# Designing a minibinder for corrinoid adenosyltransferase

How can a small helical protein cover aromatic side chains, pair with exposed loop backbone and accommodate a patch of mixed charge all at once? That is the problem posed by this site on a bacterial corrinoid adenosyltransferase. All structures and binding effects described here are computed, and none has been measured.

Target sequence: MKLYTKQGDDGGTVLFDGTRVRKHDPRVCAYGDVDETNAFIGVAASMAQGLAVSASGGARQDWQRLVDRLMHVQRDLFTIGAELATPIGAPNRDKVPKISESDARRLEGWIDEASAAVPPLRQFILPGGAPAASALHVCRTVCRRAERNVVALGADCSNPQVVIYLNRLSDLLFAWARCANAFSGVEDVPWQAP

Starting binder: SLNEEFLEFLIELLEEEAEENDGYLTFRQVQDPFFEAVWRMPADSEFIQRIQEALVEALEENDGVVSGEELVEALREAYEEYEAEQ

Residues numbered up to 86 below belong to the binder, and those from 121 onward to the target. The target's loops present Phe124 and Trp191, while its helices carry Arg140, Arg144, Asn167, Asp171 and Phe174. The binder meets them mainly through helices 2 and 3. Each candidate is made from the current lead and compared with it, beginning with the starting binder.

## 1. Q29T and Q31I

What happens when two glutamines in helix 2 become branched residues? The pair is predicted to diminish binding. Gln29 hydrogen-bonds to Asn167, while Gln31 lies against Phe124 and bonds to the Ile125 backbone. The candidate cannot be placed reliably on the target, so losing these bonds is only a plausible cause.

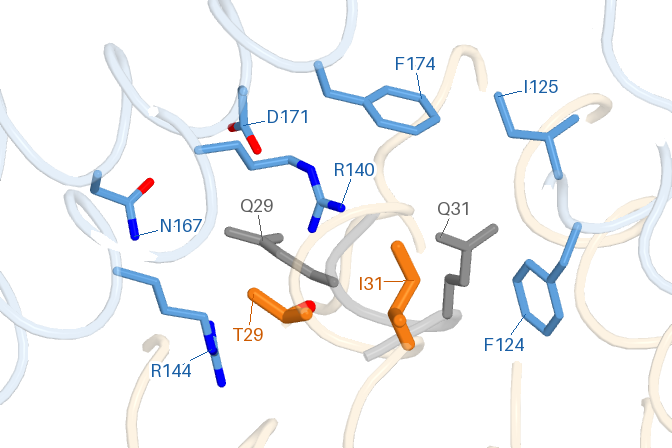
Q31I and Q29T near Phe124, Ile125 and Asn167, with old side chains gray, new ones orange and target residues blue. Here and below, any dashes link polar atoms that lie close in one sampled model; only those that persist from model to model count as bonds in the text.

## 2. F27K, F34L and I48T

How do these swaps across helices 2 and 3 fare? The predicted effect is strongly negative. Phe27 nestles among Leu121, Phe124 and Phe174, Phe34 spans Phe124 and Trp191, and Ile48 meets Trp191 and Ala193. No dependable complex emerges, perhaps because charged, smaller or polar replacements cover this greasy surface poorly.

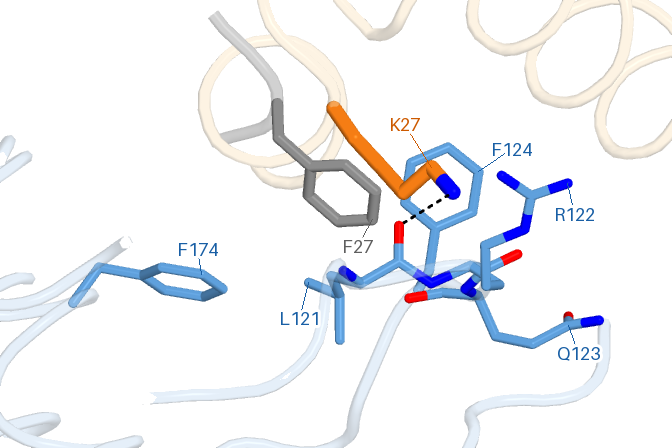
F27K with target Leu121, Phe124 and Phe174.

## 3. F34W and Q49H

What of a larger ring in helix 2 and a histidine in helix 3? Together they are expected to diminish binding. Phe34 contacts Phe124 and Trp191, whereas Gln49 only grazes Gln192 and Ala193. Tryptophan may be too bulky, but the new geometry is uncertain and neither swap is isolated.

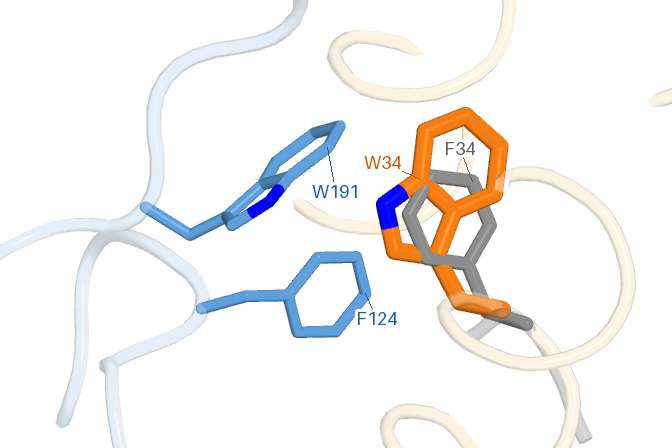
F34W beside target Phe124 and Trp191.

## 4. D32P and L55K

What follows when proline enters helix 2 and lysine enters helix 3? Predicted binding diminishes sharply. Asp32 forms salt bridges with Arg140 and Arg144, and Leu55 rests on Phe124. The candidate's placement is unresolved, but proline removes the charge and may distort the helix, while lysine brings charge to a nonpolar contact.

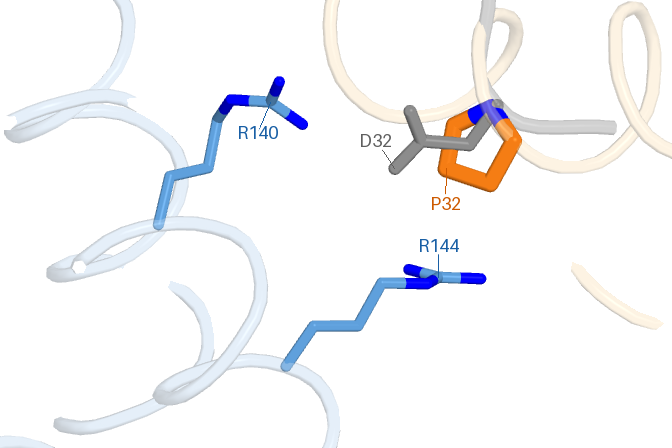
D32P, overlaid on the earlier design's pose, with target Arg140 and Arg144.

## 5. R28A and Q29K

What if the positive charge moves one position along helix 2? This is predicted to boost binding, and the candidate becomes the current lead. Arg28 has many partners, including Asn167 and Asp171, but it also lies against Arg140 and near the like charge of Arg144. Ala28 keeps only the contact with Phe174.

Lys29 takes over the Asp171 salt bridge, hydrogen-bonds to Asn167 as Gln29 does, and adds a bond to that residue's backbone. It too lies near Arg144, so repulsion has not vanished. Position 29 may offer a better approach to these polar partners, though the swaps share the credit.

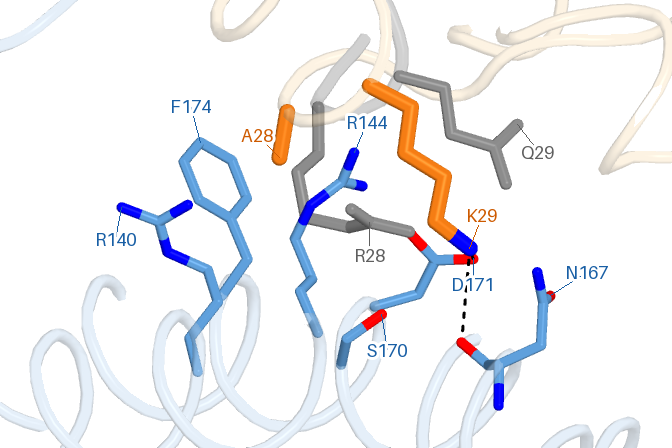
R28A and Q29K among target Arg144, Asn167, Asp171 and Phe174.

## 6. F27V and F34K

How does the new lead respond to valine and lysine in helix 2? The predicted effect is negative and large. Both swaps remove rings that touch Phe124, one also reaching Leu121 and Phe174 and the other Trp191. With no trustworthy model of the complex, lost hydrophobic coverage remains an inference.

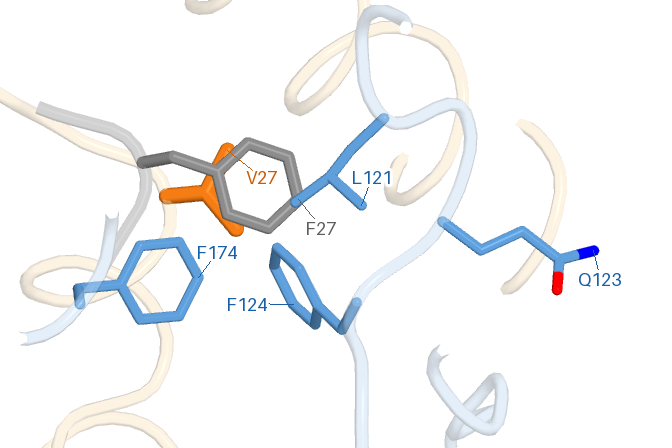
F27V near target Leu121, Phe124 and Phe174.

## 7. E4K, I48L and Q49E

What comes of a charge reversal in helix 1 plus two swaps in helix 3? The predicted effect is positive, and all three carry forward into the current lead. Position 4 has no lasting target contact in either form. Leu48 only brushes Trp191, Ala193 and Pro194, whereas Ile48 sits firmly against the first two.

Glu49, however, turns a glancing contact with Ala193 into close packing and a backbone hydrogen bond. Its carboxylate is a good acceptor for a loop amide, making this a likely, though unisolated, source of the gain.

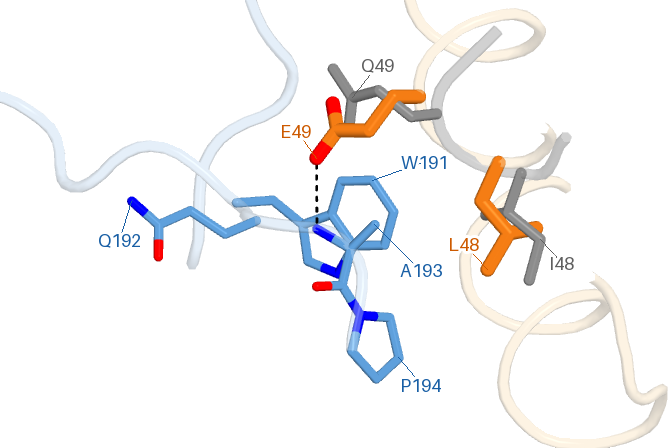
I48L and Q49E alongside target Trp191, Ala193 and Pro194.

## 8. E17T, D32I and E49L

What if three acidic residues become neutral? The candidate is predicted to diminish binding. In helix 1, Thr17 loses Glu17's salt bridge to Arg144. Ile32 still touches Arg144 but bridges neither arginine, and Leu49 touches Ala193 without the hydrogen bond. Nonpolar contact apparently fails to replace these polar interactions.

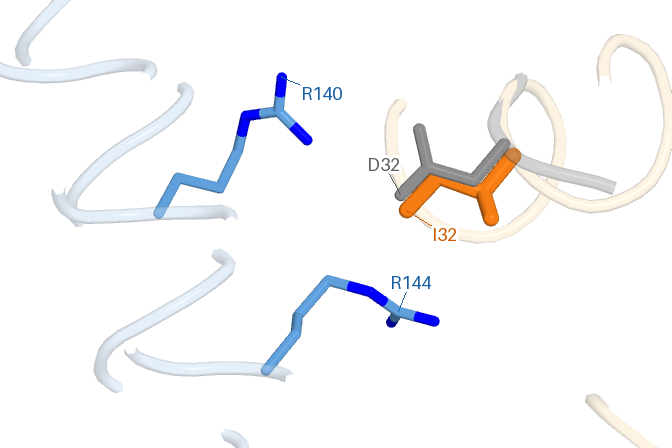
D32I with target Arg140 and Arg144.

## 9. F35V and Q52I

How do branched aliphatic residues fare at these positions in helices 2 and 3? They are predicted to diminish binding greatly. Val35 retains Trp191 but loses Phe124. Ile52 touches both rings, yet gives up Gln52's contact with Gln123 and its bond to the Phe124 backbone. Glu49's backbone bond also disappears, and new contacts from Phe27 to Gln123 and Val38 to Pro194 evidently do not compensate.

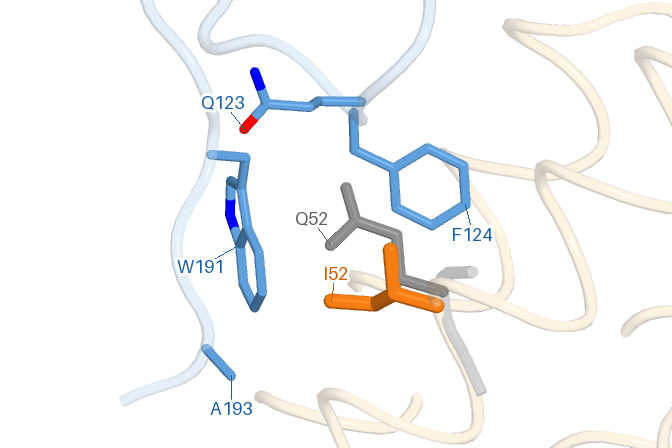
Q52I amid target Gln123, Phe124 and Trp191.

## 10. K29E, V38F and E49M

What does a charge reversal in helix 2 do alongside two hydrophobic swaps? The computed effect on binding is strongly negative. Glu29 loses lysine's bonds to Asn167 and faces Asp171 with a like charge, probably turning attraction into repulsion. Met49 lacks the Ala193 backbone bond. Although Phe38 reaches Pro194 as well as Trp191, packing is lost between Thr26 and Asp171, Phe35 and Phe124, and Val56 and Gln123.

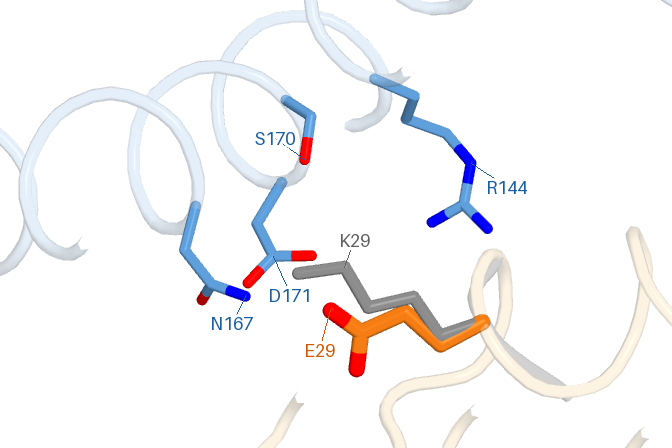
K29E near target Arg144, Asn167 and Asp171.

## 11. L2K and G68I

What do these swaps in helices 1 and 4 bring? Predicted binding is essentially unchanged, so the current lead stays. Neither position engages the target steadily, before or after. The salt bridge from Glu60 to Arg122 disappears, suggesting that it contributes little.

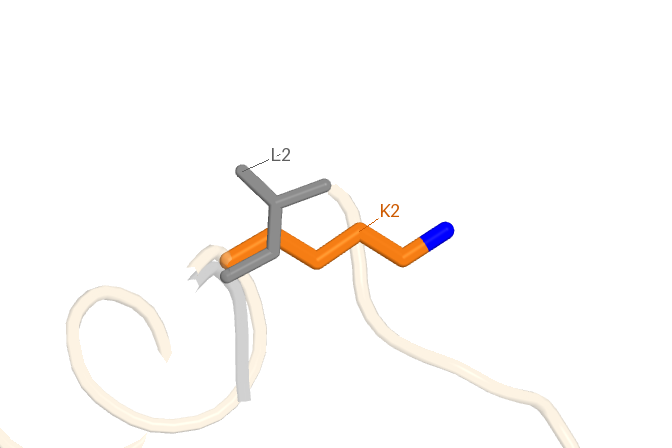
L2K, with no target residue near enough to be drawn.

## 12. K29N, Q31L and F35Y

How does this trio in helix 2 fare? It is expected to diminish binding substantially. Asn29 loses the Asp171 salt bridge and the Asn167 bonds. Leu31 contacts Phe124 and Phe174 but cannot bond to the Ile125 backbone. Tyr35 picks up that bond and keeps Trp191, while losing Phe124.

Elsewhere, Ala28 replaces Thr26 in packing against Asp171, Val38 reaches Pro194, and Glu60's salt bridge breaks. The gains seem too small to offset the losses.

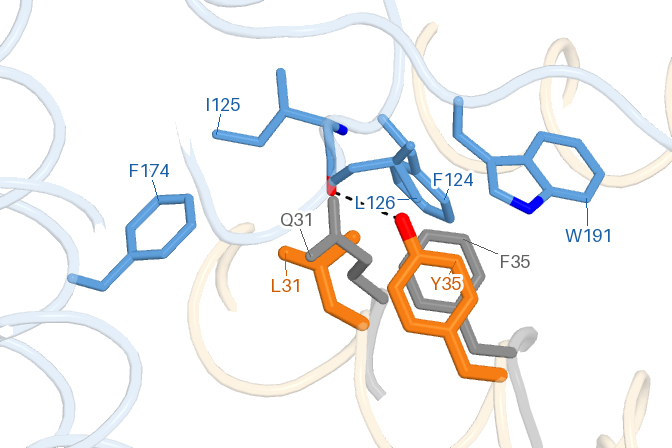
F35Y and Q31L with target Phe124, Ile125, Phe174 and Trp191.

## 13. E17D, D32W and V38I

What about a shorter acid in helix 1 and more bulk in helix 2? The predicted effect is negative. Asp17 keeps its charge but loses Arg144, presumably for lack of reach. Trp32 leans on Arg144 without either of Asp32's salt bridges, while Ile38 meets Trp191 as valine does. Lost charge pairing is the likeliest explanation.

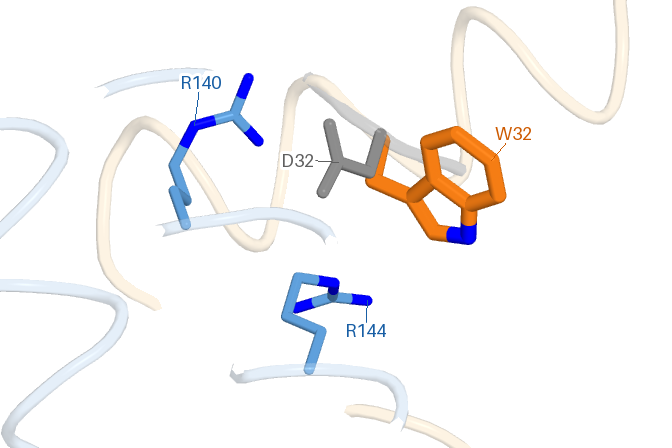
D32W beside target Arg140 and Arg144.

## 14. D32Q, Q52L and V56D

What happens when helix 2 trades an acid for an amide and helix 3 gains leucine and aspartate? Modelled binding diminishes steeply. The new contacts are uncertain, but Gln32 cannot form salt bridges and Leu52 cannot reproduce the bond to the Phe124 backbone. Asp56 also puts charge where valine lies along Arg122, Gln123 and Phe124.

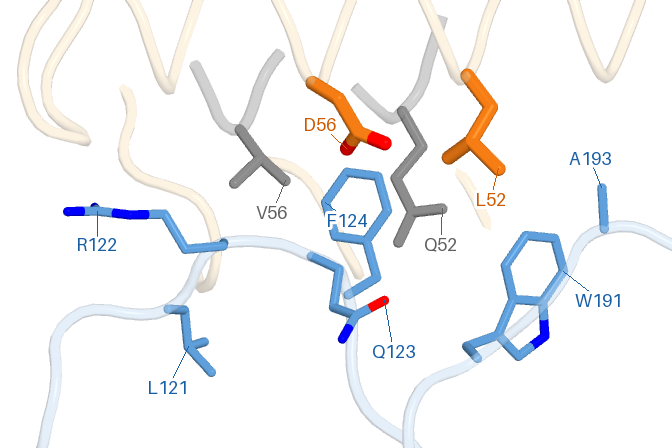
Q52L and V56D near target Arg122, Gln123, Phe124 and Trp191.

## 15. V30I, D32Y and F34R

How does helix 2 take isoleucine, tyrosine and arginine together? A large negative effect is predicted. In the current lead, Val30 touches Phe124, Asp32 pairs with the arginines, and Phe34 meets Phe124 and Trp191. No reliable arrangement emerges for the candidate. Losing the acid and the ring could explain this, leaving the effect of V30I unknown.

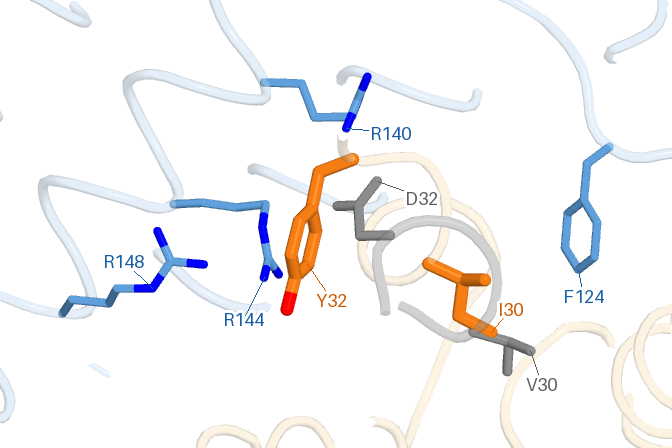
D32Y and V30I with target Phe124, Arg140 and Arg144.

## 16. Q52F, L55V and E60D

What results from one larger and two shorter side chains in helix 3? They are predicted to diminish binding severely. Phe52 cannot supply glutamine's hydrogen bond, Val55 may fall short of Phe124, and Asp60 may miss Arg122. These remain inferences because the bound position is unclear, although candidate 11 suggests that losing the Arg122 bridge alone would matter little.

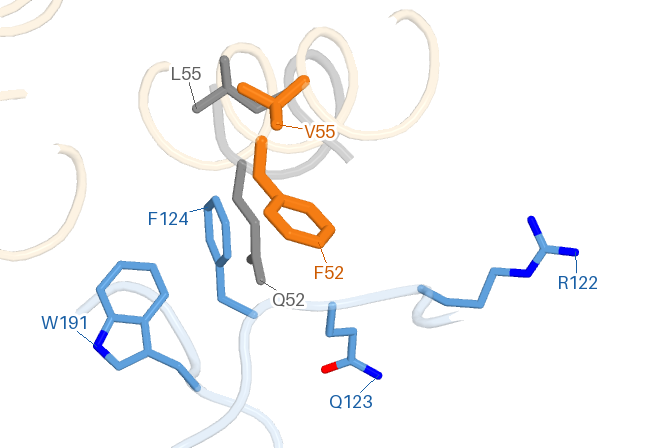
Q52F and L55V beside target Gln123, Phe124 and Trp191.

## What this target wants from a binder

Candidate 7 is the best design overall. It carries E4K, R28A, Q29K, I48L and Q49E, has a confidently modelled interface, and is predicted to bind far better than the starting binder.

Final sequence: SLNKEFLEFLIELLEEEAEENDGYLTFAKVQDPFFEAVWRMPADSEFLERIQEALVEALEENDGVVSGEELVEALREAYEEYEAEQ

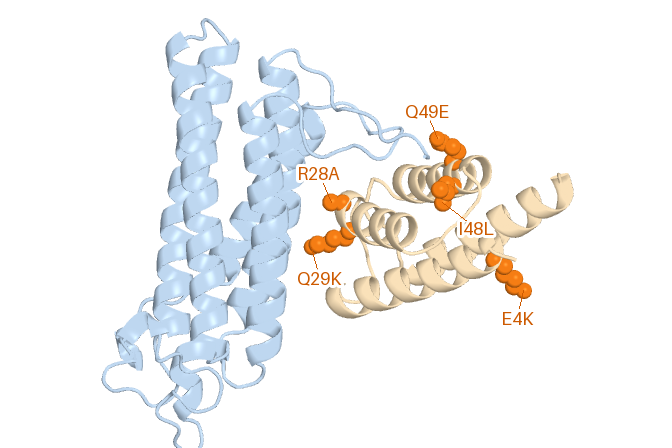
The final complex, with the target pale blue, the binder pale orange and side chains that differ from the start as orange spheres.

The predictions favor hydrophobic coverage of the target's Phe124, Phe174 and Trp191, supplied by the binder's Phe27, Phe34 and Phe35 with support from Val38, Leu55 and Val56. They also favor polar side chains that bond to loop backbone: Gln31 to Ile125, Gln52 to Phe124 and Glu49 to Ala193. At the charged patch, the preferred arrangement is a small Ala28 beside Lys29, which engages Asn167 and Asp171, with Asp32 bridging both arginines and Glu17 reaching Arg144.

Since every candidate combines swaps, these preferences for single positions are inferred. Taken together, the predictions argue against shrinking or charging the aromatic contacts, placing an acid at position 29, removing the acid at position 32, or trading backbone hydrogen bonds for nonpolar bulk.